Substitutions in a nanobody against H/ACA ribonucleoprotein complex subunit 2

The target, H/ACA ribonucleoprotein complex subunit 2 from Perkinsus: MSDTETPSTTLYVSPIADPLMGGKLNARAMKLVKKAATSKNLRRGVPEVLKAIRKGQKGMVLLAADVYPVDVIAHVPAYCEKKGIPYAYVPSRQALGTACQTKRAASVVLVTEPKEDSTYTKTYEQVHKGVVAINPYL

The starting nanobody and first parent sequence, numbered sequentially: QVQLQESGGGLVQAGGSLRLSCAASGSLVSSYNMTWYRQAPGKQREWVATMVSDGETFYASSVEGRFTLSRDNAKNTVYLQMNSLKPEDTAVYYCNLRKRGTHYWGQGTQVTVSS

A model of the two together, with the target as the first chain:
């Protein structure tokens, strides 16, 4: 018989949830994620995102600020900084998962850098501008 | 030498307004990203708002709709208009100019919002 752990999570937004997008930039980011997912230009999940970056994939990383325990994604920002990949936090892993067109929450995504003829280029540039503007580590 | 001077802080009742100023010398506020941060005692520094060189503004969700960035290029000054202030807005507010990866900081101005 296994011991039952408390089902509730302590909502603890780690200090590492920096920078955290405001509502207008977050809305643009969710639109971007949906467009990228539709065109199969999205990587989802810590192992897949880190593998893509290691192999030289360029793009932009979005992390959910409400992931618990924080250790699940705590190493991703430093890795992005090392590889020159822009990143920022979005408020909700559930919203991020919905934007990925899945019912499962998403903790981290990589939106791949658009090619010349990509349908999401304009939205990508708008979000990228905001991410670079608000992230002090870039 | 880039130098930033904040002013306009003070004590204000909840629901009130303040306007912070950040006067710059040694660099044009219109040429670089201008950012406000704040830090409450015992807490980490928090991003508040950023204006990029073309004038586009970005706000933290905690202040969006209440705070407004603007600038006066003739006075080389950025302003943070803070309306509908709450006790949780109490902090030292810092102005920041980012020039080619280098951050320049003001000394900060205290904002205290009483309940």
């Amino acid at each position: 018989m296994s011991d039952t752990e408390t089902p509730s999570t302590t909502l603890y937004v780690s200090p590492i949830a920096d920078p955290l997008m405001g509502g207008k930039l977050n809305a643009r980011a969710m639109k971007l994620v949906k467009k990228a997912a539709t065109s199969k230009n999205l990587r989802r999940g810590v192992p897949e995102v880190l593998k893509a970056i290691r192999k030289g994939q360029k793009g932009m990383v979005l992390l959910a600020a409400d992931v618990y325990p924080v250790d699940v994604i705590a190493h991703v920002p430093a890795y992005c900084e090392k590889k020159g990949i822009p990143y920022a936090y979005v408020p909700s892993r559930q919203a991020l998962g919905t934007a990925c067109q899945t019912k499962r929450a998403a903790s981290v995504v990589l939106v791949t850098e658009p090619k010349e003829d990509s349908t999401y280029t304009k939205t990508y540039e708008q979000v990228h501008k905001g991410v670079v503007a608000i992230n002090p580590y870039l | 030498q880039v130098q930033l001077q904040e002013s306009g802080g003070g004590l204000v009742q909840a629901g009130g307004s303040l306007r912070l100023s950040c006067a710059a010398s040694g660099s044009l506020v219109s040429s670089y990203n201008m950012t406000w941060y704040r830090q409450a005692p015992g807490k980490q520094r928090e991003w508040v708002a950023t204006m990029v060189s073309d004038g586009e503004t970005f706000y933290a969700s905690s202040v969006e709709g209440r705070f407004t960035l603007s600038r006066d290029n003739a006075k080389n000054t950025v302003y943070l208009q803070m309306n509908s202030l709450k006790p949780e807005d109490t902090a030292v507010y810092y102005c920041n100019l980012r020039k080619r990866g280098t951050h320049y900081w003001g000394q900060g101005t205290q904002v205290t919002v009483s309940s």

Every structure and outcome here comes from computation, not from measurement.

Q: How does the nanobody mutant E56R/R98L compare with the parent sequence in predicted affinity?

A: It falls far short and cannot be placed reliably. In the parent, E56 forms salt bridges with target R28 and K129, while R98 hydrogen-bonds to the backbone of target N135 and L138. R56 probably meets repulsion, and a leucine side chain cannot donate those bonds. Either could be responsible.

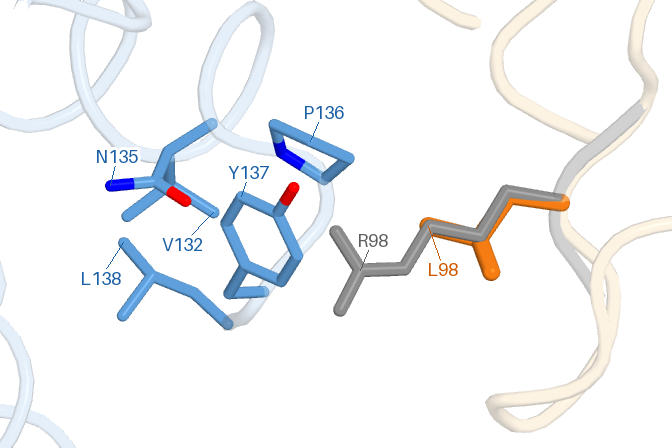
R98L overlaid on the parent's pose, old side chain gray and new orange, with target N135, P136 and L138 in blue. Each close-up shows one of several predicted models, with close polar atoms joined by dashes; a bond that most other predictions lack is treated as absent in the text.

Q: Should we expect N33D/V52L/T57W to leave binding intact, or change it?

A: Expect a change for the better. D33 and L52 turn glancing contacts into packing against target A133 and K129, respectively. Position 57, previously without a steady partner, hydrogen-bonds to target K24 through its own backbone. Elsewhere, binder Y37 gains a bond to the backbone of target I134, while E56 loses its bridge to K129. No substitution can take sole credit, and all three enter the parent sequence.

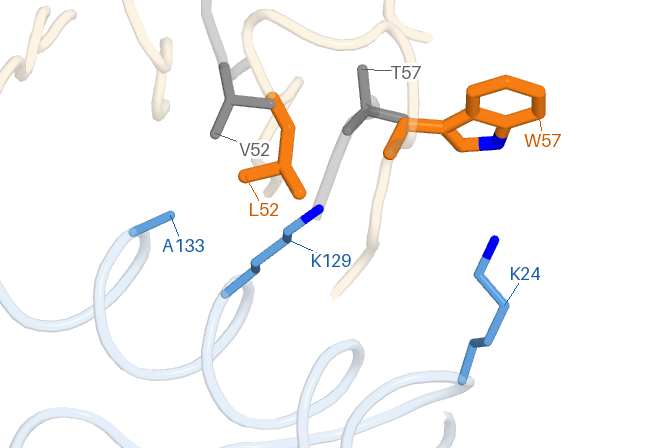
V52L and T57W with target K24, K129 and A133.

Q: If we introduce F58M/G101Y, does predicted binding go down?

A: Yes, it drops, so the parent stays. F58 lies against target K24 and L25; methionine keeps L25 but trades K24 for G130. G101 grazed target L138, and Y101 finds no lasting partner. Losing the flat ring at 58 is a plausible cause.

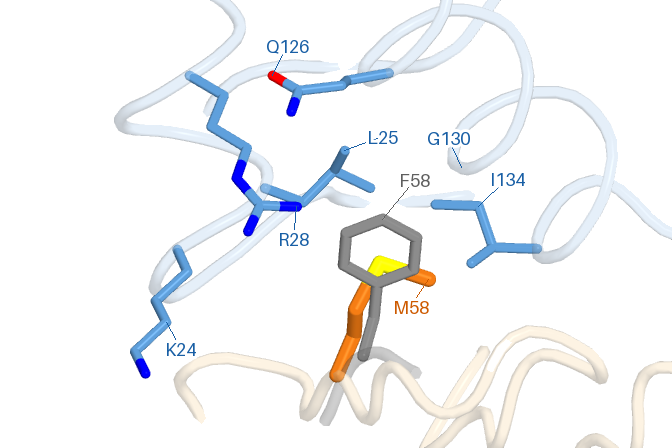
F58M with target K24, L25 and G130.

Q: Where does S31L/L52V/W57T stand against the parent sequence?

A: Far below it in predicted binding, with no dependable pose. S31 had no regular contact, whereas L52 rested on target K129 and the W57 backbone bonded to target K24. This suggests that the reversions matter, although S31L may also do harm.

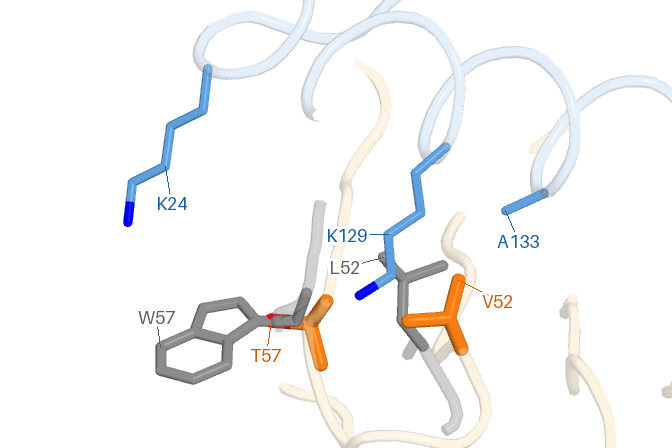
L52V and W57T with target K24, K129 and A133.

Q: Would D54Y preserve predicted binding, or alter it?

A: Alter it, much for the worse, leaving the placement uncertain. D54 formed a salt bridge with target K129. Neutral tyrosine cannot replace that pairing, which probably contributes to the loss.

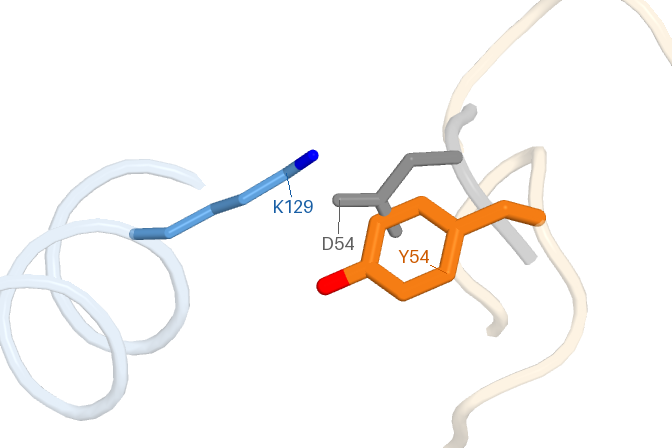
D54Y with target K129.

Q: So if we make L52T/F58Y, does predicted binding fall?

A: No, it rises, and this becomes the parent sequence. The smaller T52 only brushes target K129 and A133, while binder D54 and T50 settle against them. Y58 keeps the ring's contacts with target K24 and L25, adds G130, and hydrogen-bonds to R28. The new hydroxyl is an attractive explanation, but the two substitutions share the result.

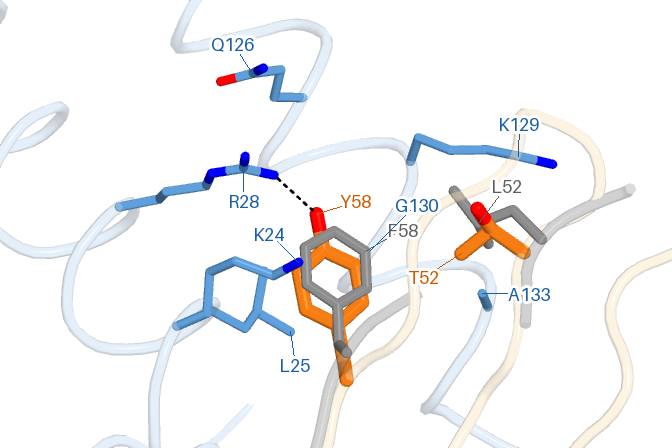
F58Y and L52T with target K24, L25, R28, K129 and G130.

Q: How does E56D/Y58F compare with this parent?

A: Its predicted affinity is far lower. D56 retains the salt bridges to target K24 and R28, and F58 retains the packing but loses the hydrogen bond to R28. The missing hydroxyl and shorter acid may both matter, though so small a change in contacts hardly explains so large a fall.

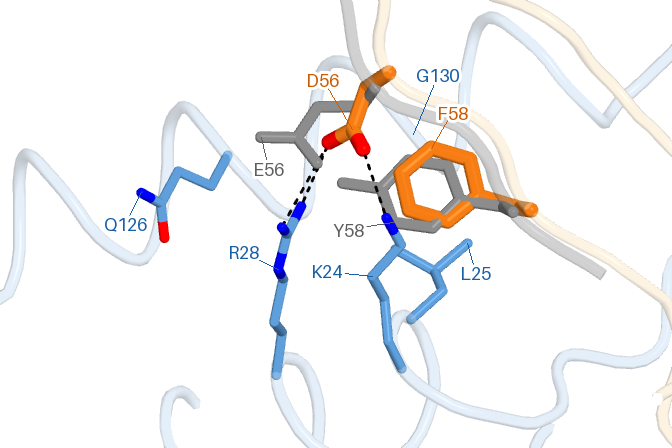
Y58F and E56D with target K24, L25 and R28.

Q: Should we expect T35W/Y58V/Y59Q to leave binding as it is?

A: No, expect a large loss, with no trustworthy arrangement of the complex. T35 bonded to the backbone of target A133, and Y59 skimmed target G22 and G23. Tryptophan may crowd position 35, while valine lacks both the ring and hydroxyl of Y58. Their effects cannot be separated here.

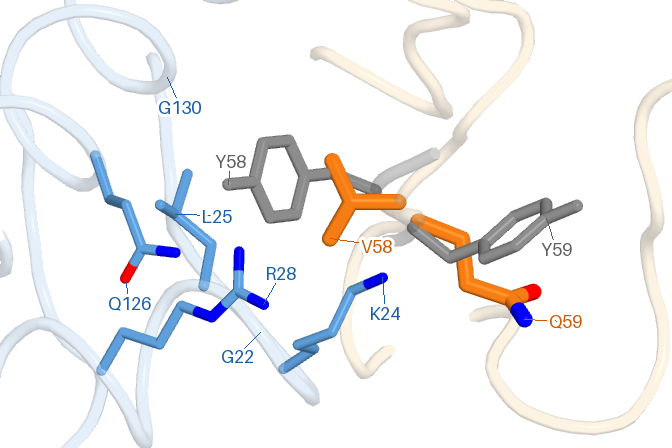
Y58V and Y59Q overlaid on the parent's pose, with target G22, K24, L25 and R28.

Q: With D54E/Y58D, does predicted binding go down?

A: Yes, steeply, and no convincing pose emerges. E54 lengthens an acid that lay against target K129. D58 might seem suited to target K24 and R28, but its charge probably cannot replace a ring resting on L25 and G130.

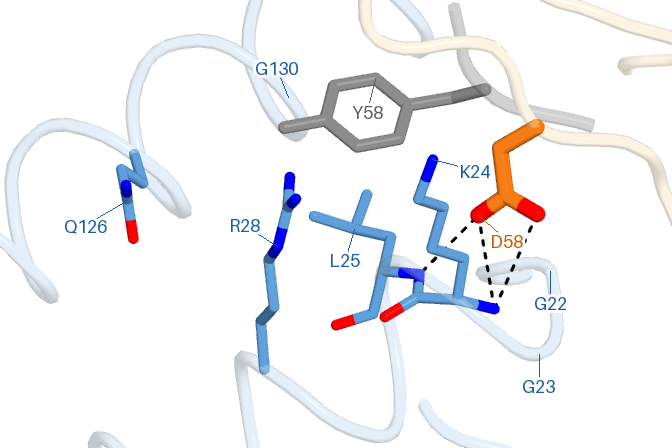
Y58D with target K24, L25, R28 and G130.

Q: How does Y58G alone compare with the parent sequence?

A: It is predicted to bind far less well, and its position is unresolved. Glycine removes the side chain that covered target K24, L25 and G130 and bonded to R28, and may also loosen CDR2. This single substitution shows how heavily the modelled interface depends on Y58.

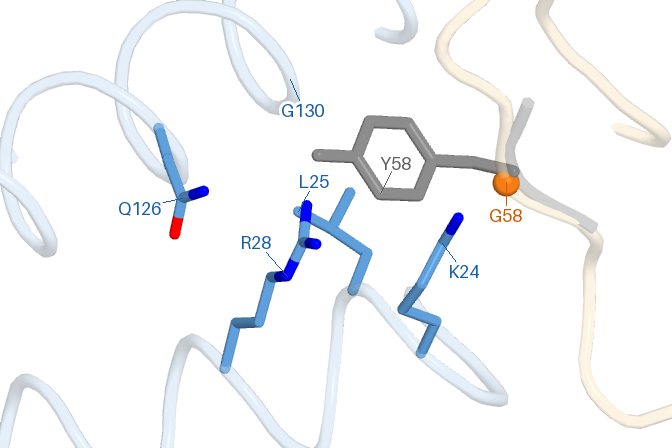
Y58G overlaid on the parent's pose, with target K24, L25, R28 and G130.

Q: Would Y58W/R98Y keep predicted binding intact, or change it?

A: Change it, greatly for the worse, with no reliable pose. Tryptophan is aromatic, but may not reproduce tyrosine's fit beside target L25 and R28. Y98 replaces an arginine that touched target V132 and bonded to the L138 backbone, so either site could be the cause.

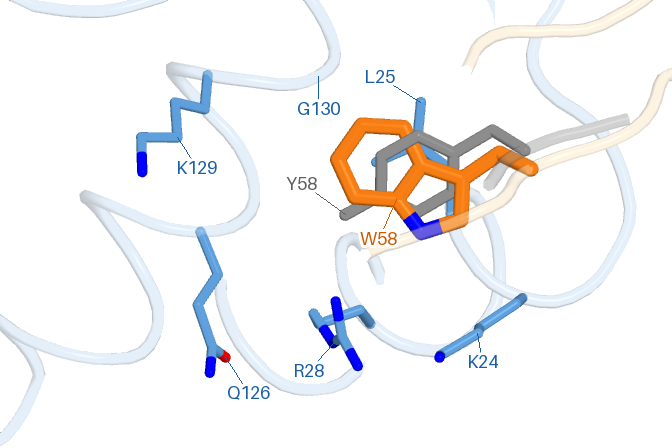
Y58W with target K24, L25, R28 and G130.

Q: If we introduce E56D/Y58R/Y59D, does predicted binding weaken?

A: Yes, sharply, and the binder's placement is in doubt. E56 paired with target K24 and R28, and R58 would bring positive charge beside those same residues, so repulsion is plausible. Shortening E56 and replacing the lightly engaged Y59 may contribute.

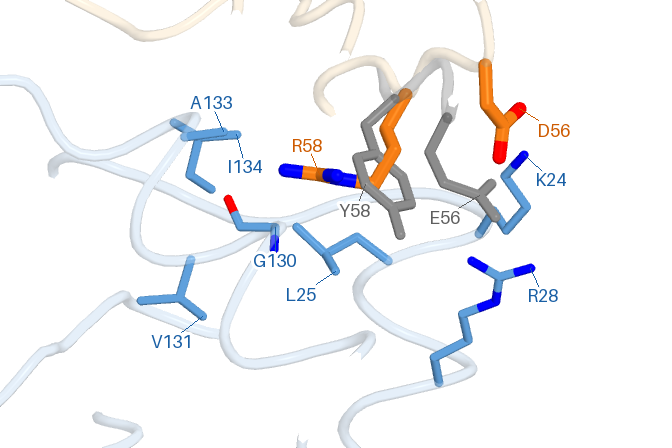
Y58R and E56D overlaid on the parent's pose, with target K24, L25 and R28.

Q: How does D54W/Y58L fare against the parent sequence?

A: It falls short in predicted affinity. W54 extends the contact with target K129 to G130 and A133, so bulk at 54 can evidently be accommodated. L58, however, only grazes target L25, G130 and I134 and makes no bond to R28. Binder T50 loses its packing and W57 its backbone bond, suggesting that CDR2 sits less snugly.

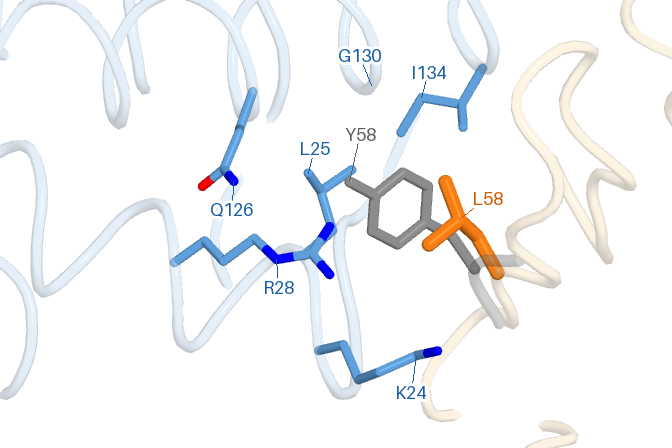
Y58L with target L25, R28, G130 and I134.

Q: Should we expect D33N/S53M/D54L to preserve binding, or shift it?

A: Expect a large shift for the worse, with no credible pose. All three parent residues engaged target K129: D33 by a salt bridge, S53 by a hydrogen bond and D54 by packing. Removing two acids and a hydroxyl probably leaves that lysine poorly partnered.

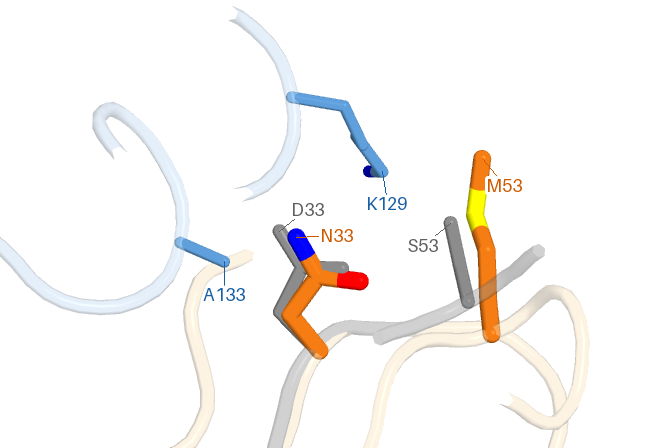
D33N and S53M overlaid on the parent's pose, with target K129 and A133.

Q: If we make Y59Q by itself, does predicted binding go down?

A: No, it goes up, and Q59 joins the parent sequence. Where tyrosine skimmed target G22 and G23, Q59 makes a backbone-to-backbone hydrogen bond with G22. The backbones of binder W47 and S61 gain bonds to target D18 and L20, although D54 and R98 lose some packing. Glutamine may let the main chains approach more closely. The earlier loss with T35W/Y58V/Y59Q therefore probably came from its companions.

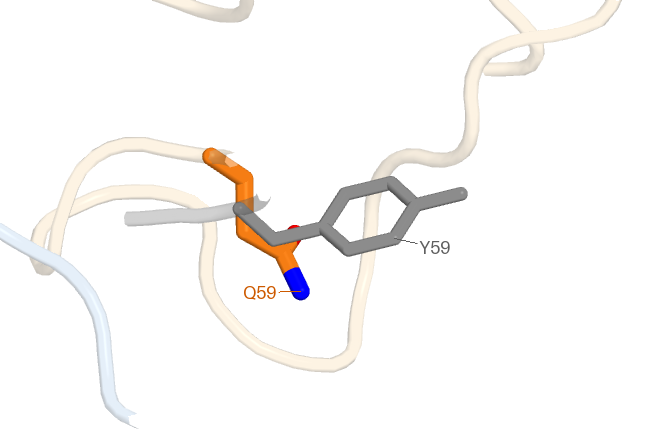
Y59Q, with no target residue near enough to be drawn.

Q: How does D33V/D54N/R98E compare with this parent?

A: It falls far short in the prediction and has no settled pose, so the parent stays. D33 lay against target A133, D54 bridged to K129, and R98 bonded to the L138 backbone. The mutant removes negative charge near the lysine and adds it near the end of the target chain, and either could be costly.

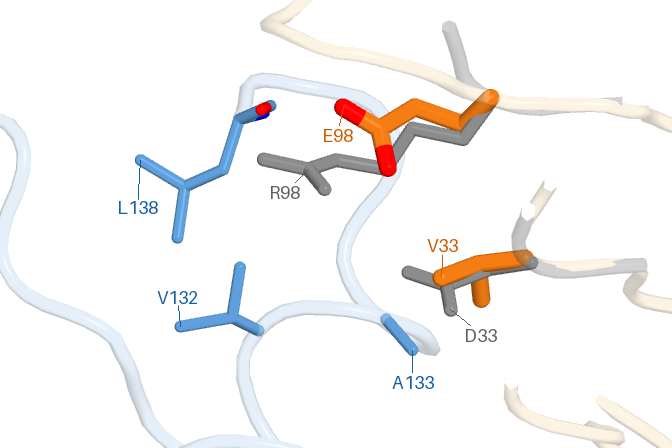
R98E and D33V overlaid on the parent's pose, with target V132, A133 and L138.

The best design overall carries N33D/V52T/T57W/F58Y/Y59Q. Its interface is confidently modelled, and it is predicted to bind far better than the starting nanobody.

Its sequence: QVQLQESGGGLVQAGGSLRLSCAASGSLVSSYDMTWYRQAPGKQREWVATMTSDGEWYQASSVEGRFTLSRDNAKNTVYLQMNSLKPEDTAVYYCNLRKRGTHYWGQGTQVTVSS

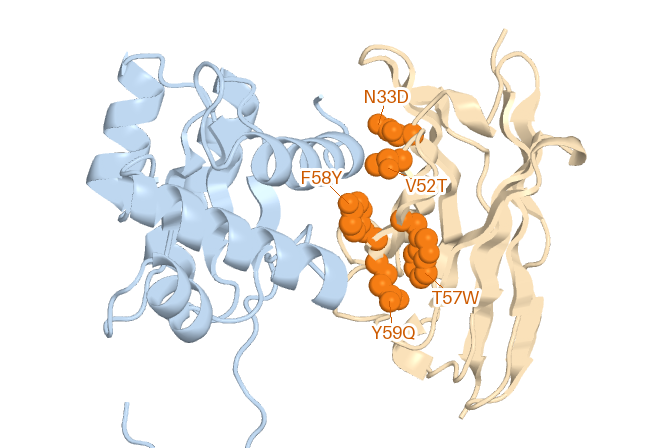
The final complex, target pale blue and binder pale orange, with side chains that differ from the start as orange spheres.

The predictions favor an interface centred on CDR2. Tyrosine suits position 58, offering a ring to target K24, L25 and G130 and a hydrogen bond to R28. Acids face the target's basic residues, with E56 beside K24 and R28, and D33 and D54 near K129. Glutamine is preferred to tyrosine at 59, apparently helping backbone bonding along the target loop from D18 to G22. T52 and W57 belong to the favored combination, though neither was tested alone.

Near the target's C-terminus, the modelled interface relies on binder T50 and W47 against I134, and on hydrogen-bond donors Y37, H103 and R98 for the backbone of I134, P136 and L138. The predictions argue against replacing Y58 or removing the acids around target K129. On the less direct evidence of combined substitutions, they also discourage positive charge facing target R28, bulk at binder position 35, and giving up R98.